The starting design was a 77-residue helical minibinder that laid its first two helices across an RCK C-terminal domain-containing protein from Azospirillum argentinense. Every structure and binding effect described here is a prediction, and however plausible, none was measured.

Target sequence: MADAVETSHATPFLCDLMSVGGQMVLTERPAAQDEIGKTMAMATAGVVVQIHSNGRAIPFTERHHHIIQPGDLLLVISPAHGDEKAEGQ

Starting binder: SKKIEKKIKKIIKKLNKVFDILEDNIEEIIESAEEEEEEEIEEEDEEVKEILKSTLEIIAKNNKIPLKALKKALKKV

This is the structural model for those sequences.
């Protein structure tokens, strides 16, 4: 059992997605304020693959049932980050 | 840049539809997909196809769902 939980919940995600030339990334980030109180399916910035809430992983199959809470960590597949250079920097 | 942003938005839209389809019929789609041998993503743009393939593989591993089921749901989009 410990071998199956050997901190593997994040590691496989990071390796595979980033190999696509940096065009899509898998990131883990806190829920935004405008996401709190919504379901996983209502998040619009990318595709929410999984949420870590209260030490549990909430899979996408519960995306219409789980209400996003403050402190939830979202695993999101989204475009590579580049917004800061679009505003005339 | 602009072209890649359009491709990524298309990919995100397709993935969200895949999730919606699977949530409604996950067991049926898994059983149906097991009867099929091989699936190829029907996308003419090779870059979009590669991104979709890689993304579905990650989603399959993350959620312990057969890749075939994800590809079958994508066909329904």
């Amino acid at each position: 059992m410990a071998d199956a939980v050997e901190t593997s919940h994040a590691t496989p995600f990071l390796c595979d997605l980033m190999s696509v030339g940096g065009q899509m990334v898998l990131t883990e980030r806190p829920a935004a304020q405008d996401e709190i109180g919504k379901t996983m399916a209502m998040a619009t910035a990318g595709v929410v693959v999984q949420i870590h809430s209260n030490g549990r992983a909430i899979p996408f199959t519960e995306r219409h049932h789980h209400i996003i809470q403050p402190g939830d960590l979202l695993l999101v597949i989204s475009p590579a980050h580049g917004d800061e250079k679009a505003e005339g920097q | 840049s602009k072209k890649i942003e359009k491709k990524i938005k298309k990919i995100i839209k397709k993935l969200n539809k895949v999730f919606d389809i699977l949530e409604d019929n996950i067991e049926e789609i898994i059983e149906s997909a097991e009867e099929e041998e091989e699936e190829e993503i029907e996308e003419e743009d090779e870059e979009v196809k590669e991104i979709l393939k890689s993304t579905l593989e990650i989603i399959a591993k993350n959620n312990k769902i057969p890749l075939k089921a994800l590809k079958k749901a994508l066909k329904k989009v």

Along the binder's first helix, Ile8, Ile12, Leu15 and Phe19 covered a largely nonpolar stretch of the target that included Met24, Pro79, Val47 and Phe60. Beside them, the binder's Asn16, Asp20 and Glu23 made polar contacts with the target's Arg63 and His64. The second helix ran from the target's Val20 past Ile77 and Val49 to Phe60.

## Candidate 1: I12P

I12P gave a poorer predicted binder than the starting design. The binder's Ile12 had rested against the target's Gly46, Val47 and Pro79, and with proline there, no reliable binding pose emerged. Proline lacks the backbone NH that a helix needs for hydrogen bonding, so it may have distorted the helix as well as removing nonpolar bulk.

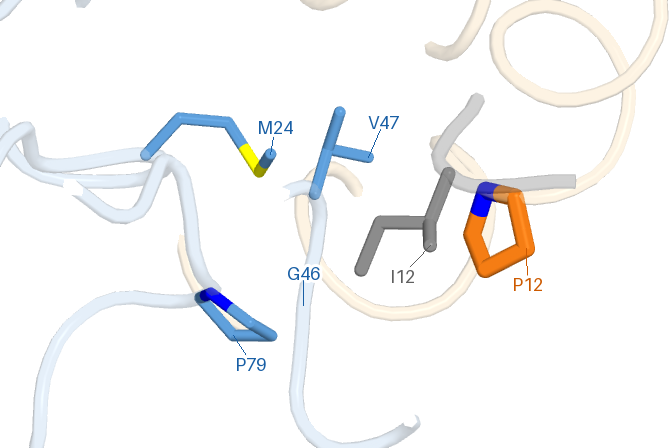
I12P overlaid on the earlier pose near the target's Gly46, Val47 and Pro79, with the old side chain gray, the new one orange and target residues blue. Throughout, dashed lines are the polar contacts of just the one model drawn; the text counts only contacts that most of the models share.

## Candidate 2: I8Y, E23H, N63Q

Together, I8Y, E23H and N63Q made a poorer predicted binder. The binder's Ile8 had touched the target's Gln23, Met24 and Pro79, while its Glu23 and Asn63 had hydrogen-bonded to the target's His64 and Phe60 backbone, respectively. The candidate's placement was uncertain. A bulky ring or a shifted hydrogen bond could have been responsible.

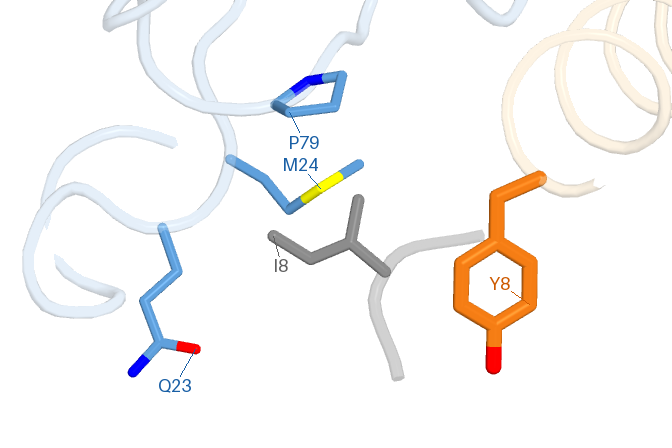
I8Y overlaid on the earlier pose beside the target's Gln23, Met24 and Pro79.

## Candidate 3: F19Y, E23M, I51T

The candidate carrying F19Y, E23M and I51T was a poorer predicted binder, with no dependable pose. Tyrosine added a hydroxyl where the binder's Phe19 had met the target's Val47, Phe60 and Arg63. Methionine could not replace the hydrogen bond to the target's His64, and threonine offered less nonpolar surface to its Val20. Any of these might have mattered.

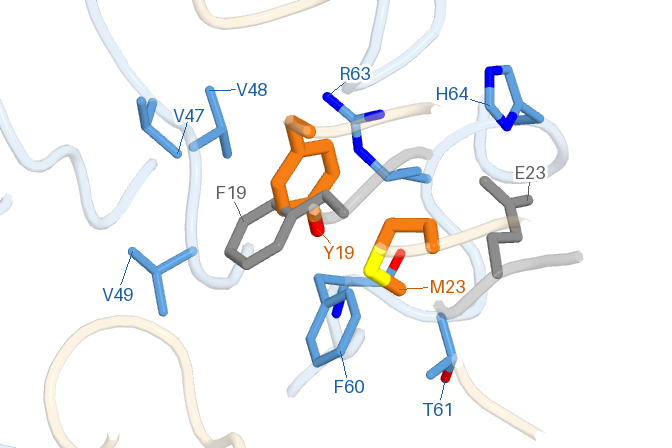
F19Y and E23M overlaid on the earlier pose near the target's Val47, Phe60, Arg63 and His64.

## Candidate 4: I12E, K61R, I65A

Combining I12E, K61R and I65A produced a poorer predicted binder, so the starting design remained the running best. No convincing complex was modelled. Glutamate put a charge where the binder's Ile12 had faced the target's Val47 and Pro79, which was plausibly costly. However, alanine also shortened a side chain touching the target's Phe60, and arginine replaced a lysine paired with its Asp16.

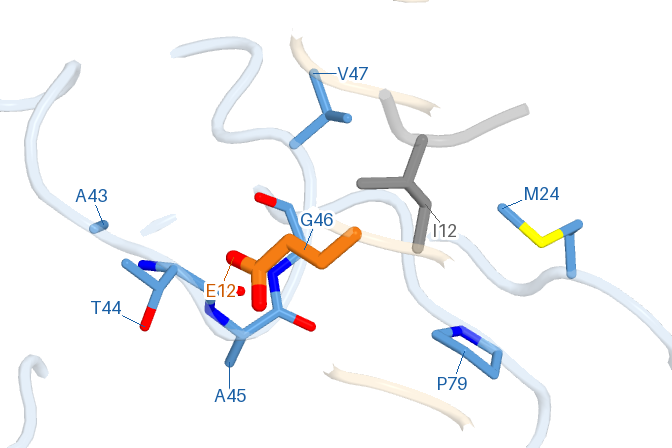
I12E overlaid on the earlier pose among the target's Met24, Gly46, Val47 and Pro79.

## Candidate 5: F19L

With F19L alone, the design became a far better predicted binder and the new running best. Leucine, in the binder's first helix, kept the contacts with the target's Phe60 and Arg63 but gave up Val47. Nearby, the binder's Asn16 gained a hydrogen bond to the backbone of the target's Gly46, and its Glu23 came to rest against the target's Arg63. A side chain smaller than the rigid ring may have let the helix settle more comfortably.

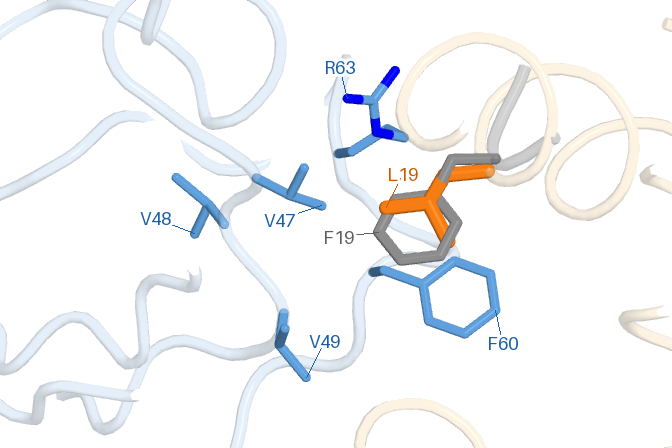
F19L beside the target's Val47, Phe60 and Arg63.

## Candidate 6: E5Q, I12Y, I58R

A far poorer predicted binder came from E5Q, I12Y and I58R. The binder's Glu5 had no consistent partner, but its Ile12 had sat among the target's Met24, Gly46, Val47 and Pro79, and its Ile58 against Met18, Leu26 and Ile77. The candidate could not be placed with confidence. A large ring in one nonpolar site and a charge in the other were the likeliest causes.

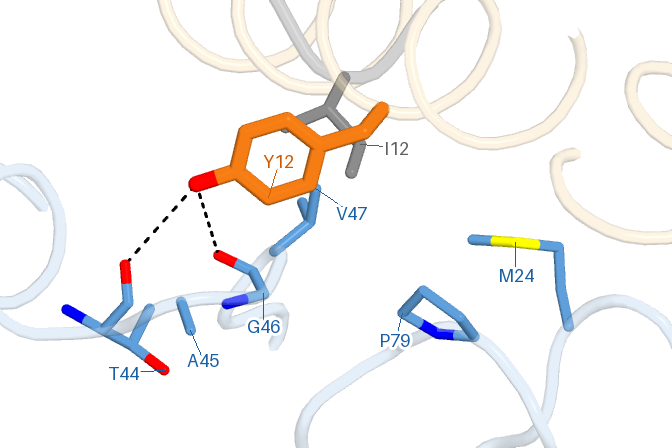
I12Y near the target's Met24, Gly46, Val47 and Pro79.

## Candidate 7: L22I, I59V

L22I and I59V resulted in a far poorer predicted binder. The binder's residue 22 still touched the target's Phe60, but Val59, in the second helix, kept only the target's Val49 and lost Phe60 and Ile77. The hydrogen bond to the target's Gly46 also disappeared, although one formed to its Arg63 backbone. Valine may simply have been too short, though it was never tested alone.

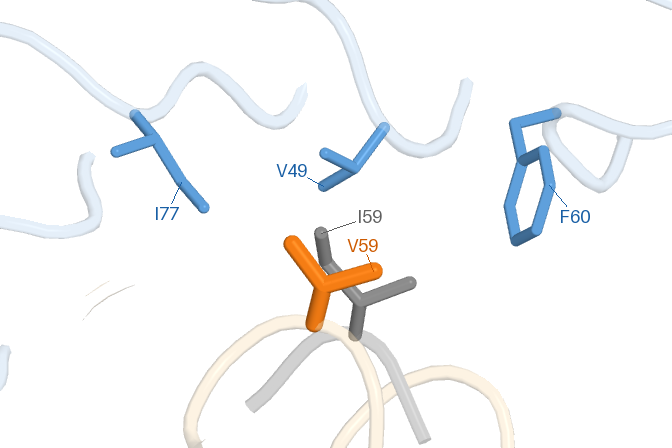
I59V beside the target's Val49, Phe60 and Ile77.

## Candidate 8: L15S, I58E

Pairing L15S with I58E made the design a far poorer predicted binder. The binder's Leu15 had covered the target's Val47, and its Ile58 had lain against the target's Met18, Leu26 and Ile77. No trustworthy pose remained. Small, polar serine and charged glutamate were probably ill suited to these greasy surfaces, since burying polar groups without partners is costly.

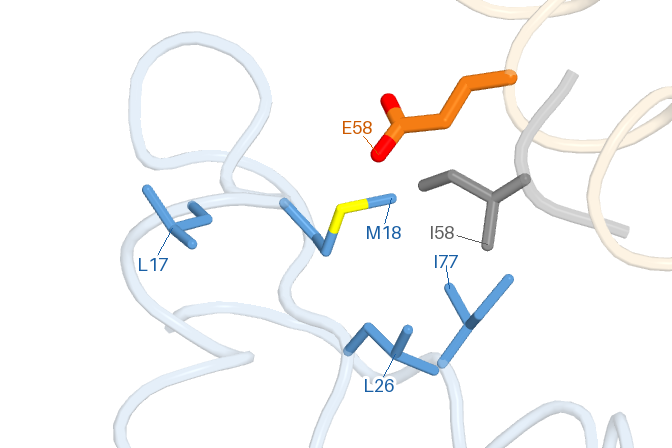
I58E overlaid on the earlier pose near the target's Met18, Leu26 and Ile77.

## Candidate 9: E23A, S54F, N62I

E23A, S54F and N62I yielded a better predicted binder, and all were carried forward in the running best. The binder's Ala23 gave up glutamate's hydrogen bonds to the target's His64 and nestled against Phe60 and Arg63, while the binder's Asp24 took up a hydrogen bond to that histidine.

In the second helix, Phe54 offered the target's Val20 a larger surface than serine had. The binder's Ile62 lay against the target's Leu26 and Gln50, although neighbouring Ile58 lost touch with Leu26 and Ile77. Extra nonpolar coverage may have helped, but no single substitution could be credited.

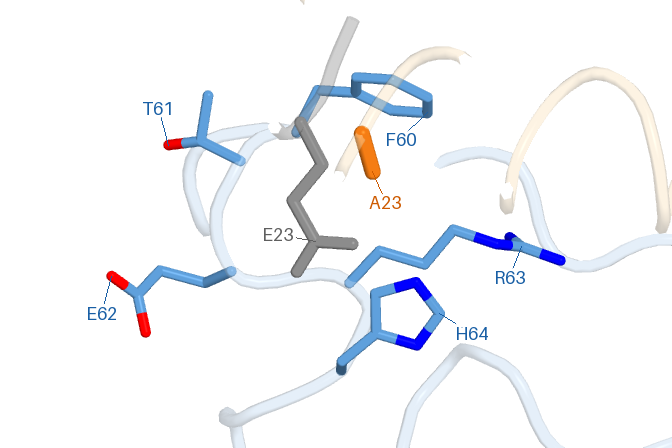
E23A beside the target's Phe60, Arg63 and His64.

## Candidate 10: L19P

The L19P candidate was a poorer predicted binder than the running best. The binder's Pro19 still touched the target's Phe60 but no longer its Arg63, and the salt bridge from the binder's Asp20 to that arginine vanished. Some contacts appeared nearby, but proline probably disturbed the helix that held these residues in position.

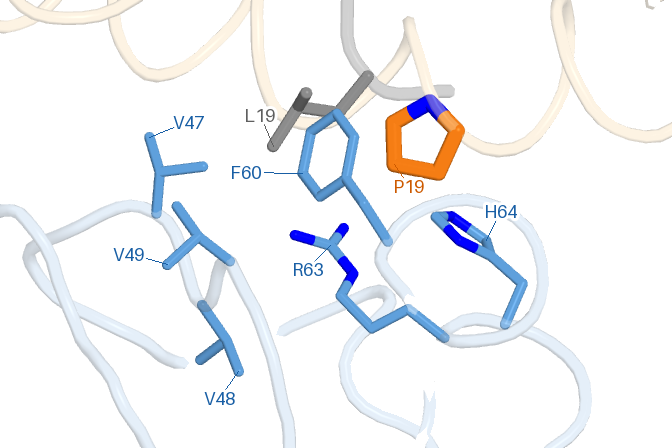
L19P near the target's Phe60, Arg63 and His64.

## Candidate 11: L19M

L19M left the design about as good a predicted binder as before, so leucine stayed. Methionine preserved the contacts with the target's Phe60 and Arg63 and also reached Val49, without evident benefit. The site seemed to suit a nonaromatic, nonpolar side chain that sits well in a helix.

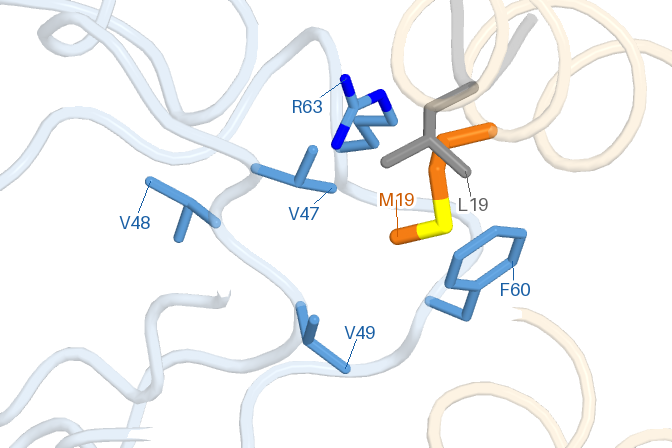
L19M beside the target's Val49, Phe60 and Arg63.

## Candidate 12: E5R, L22F

Adding E5R and L22F gave a better predicted binder, which became the running best. The binder's Phe22 extended leucine's contact with the target's Phe60 to Thr61. Its Leu19 now reached the target's Val47, and its Asp20 replaced Asp24 as the hydrogen-bond partner of the target's His64.

Near the binder's N-terminus, Glu5 had only grazed the target's Asp83, and Arg5 only grazed Glu84. The broader ring offered the more visible explanation, but a positive charge near those acidic residues could also have contributed.

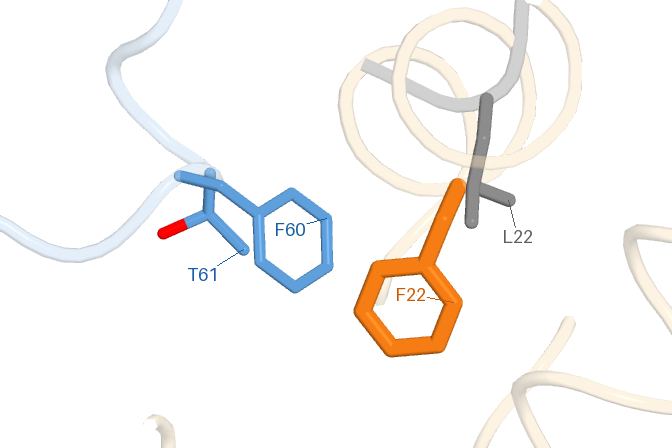
L22F beside the target's Phe60 and Thr61.

## Candidate 13: I51M

I51M made neither a better nor a poorer predicted binder and was not kept. The binder's Ile51, in the second helix, had touched the target's Gln23. Methionine also reached Val20, and the binder's Ile11 met the target's Met24, but these additions apparently counted for little.

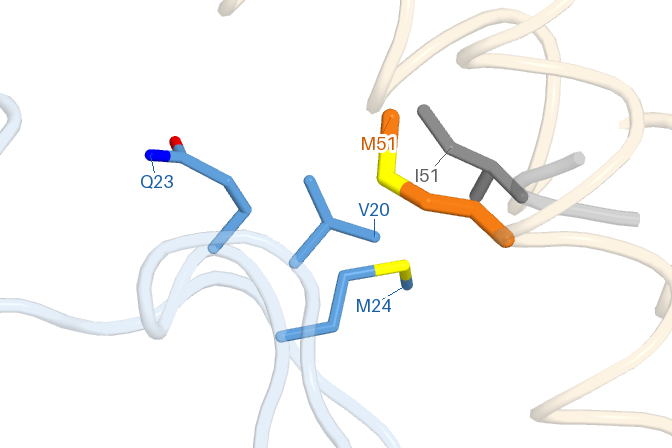
I51M near the target's Val20, Gln23 and Met24.

## Candidate 14: E50S, I51M

With E50S and I51M together, the candidate was a comparable predicted binder to the running best, which stood. The binder's Met51 again spanned the target's Val20 and Gln23. Neither glutamate nor serine at binder position 50 made steady contact, consistent with the lack of effect.

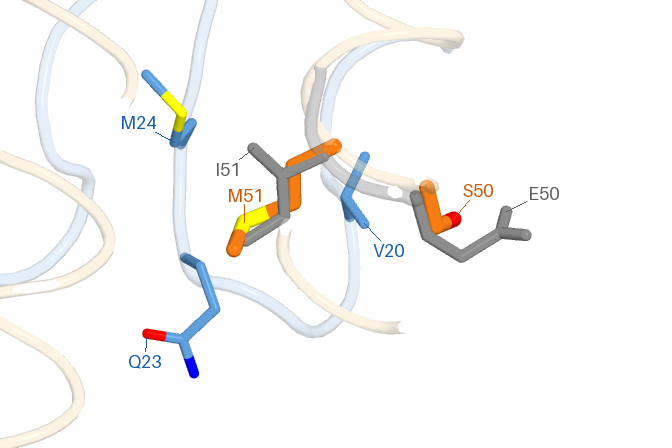
I51M and E50S with the target's Val20, Gln23 and Met24.

## Candidate 15: I8M, D20L, I26T

The combination of I8M, D20L and I26T was a poorer predicted binder. The binder's Met8 kept the target's Met24 and Pro79 and added Gln23. Its Leu20 merely leaned on the target's His64, forfeiting aspartate's hydrogen bond there and its salt bridge with Arg63. The binder's Thr26 scarcely reached the target's Thr61, and its Asn63 traded a hydrogen bond to the target's Phe60 backbone for one to Gln50. Losing the acidic side chain was a plausible, unisolated cause.

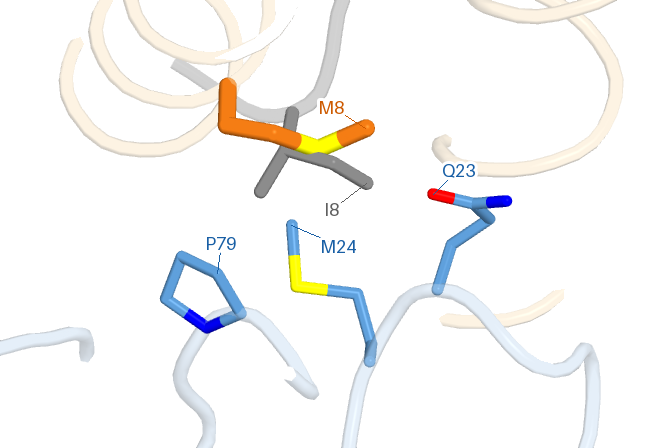
I8M beside the target's Gln23, Met24 and Pro79.

## Candidate 16: D20W, I51Y, N63M

D20W, I51Y and N63M turned the running best into a far poorer predicted binder, with no credible pose. Tryptophan removed the charge facing the target's Arg63, and tyrosine added bulk beside its Gln23. Methionine could not reproduce the hydrogen bonds from the binder's Asn63 to the backbone of the target's Val49 and Phe60. Lost polar pairing and crowding may both have contributed.

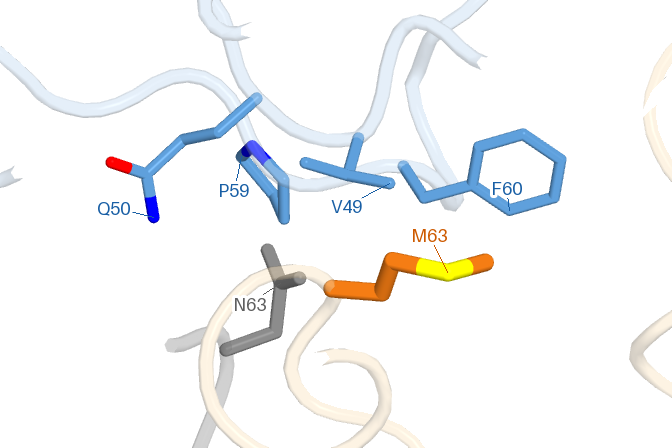
N63M near the target's Val49, Gln50, Pro59 and Phe60.

## What the target favored

The best design overall was candidate 12, a far better predicted binder than the start, with a confidently modelled interface. It carried E5R, F19L, L22F, E23A, S54F and N62I.

Final binder: SKKIRKKIKKIIKKLNKVLDIFADNIEEIIESAEEEEEEEIEEEDEEVKEILKFTLEIIAKINKIPLKALKKALKKV

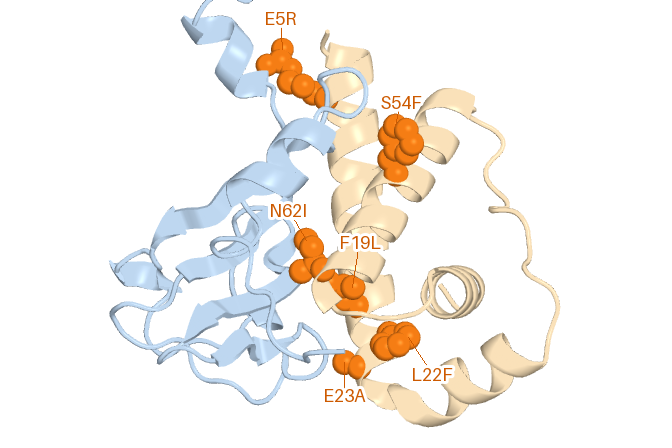
The final complex, with the target pale blue, the binder pale orange and side chains that differ from the start as orange spheres.

The predictions favored a well-fitted nonpolar face on both contacting helices. Binder positions 8, 12 and 15 held isoleucine or leucine against the target's Met24, Pro79 and Val47, while isoleucines 58 and 59 covered its Met18, Val49, Phe60 and Ile77. The clearest preference was at binder position 19, beside the target's Phe60, where leucine beat phenylalanine and methionine did about as well as leucine. Phenylalanine at binder positions 22 and 54, alanine at 23, isoleucine at 62 and arginine at 5 were favored only as parts of combinations.

Around that face, the favored design kept specific polar partners: the binder's Asn16 and Asp20 for the target's Arg63, and the binder's Asn63 for the backbone of the target's Val49 and Phe60. Binder positions 50 and 51 tolerated the modest changes tried alone or as a pair. The predictions argued against proline in the first helix and, less directly, against charges at binder positions 12 and 58, tyrosine at 8 or 12, shorter side chains at 15 and 59, and nonpolar replacements for the binder's Asp20 and Asn63.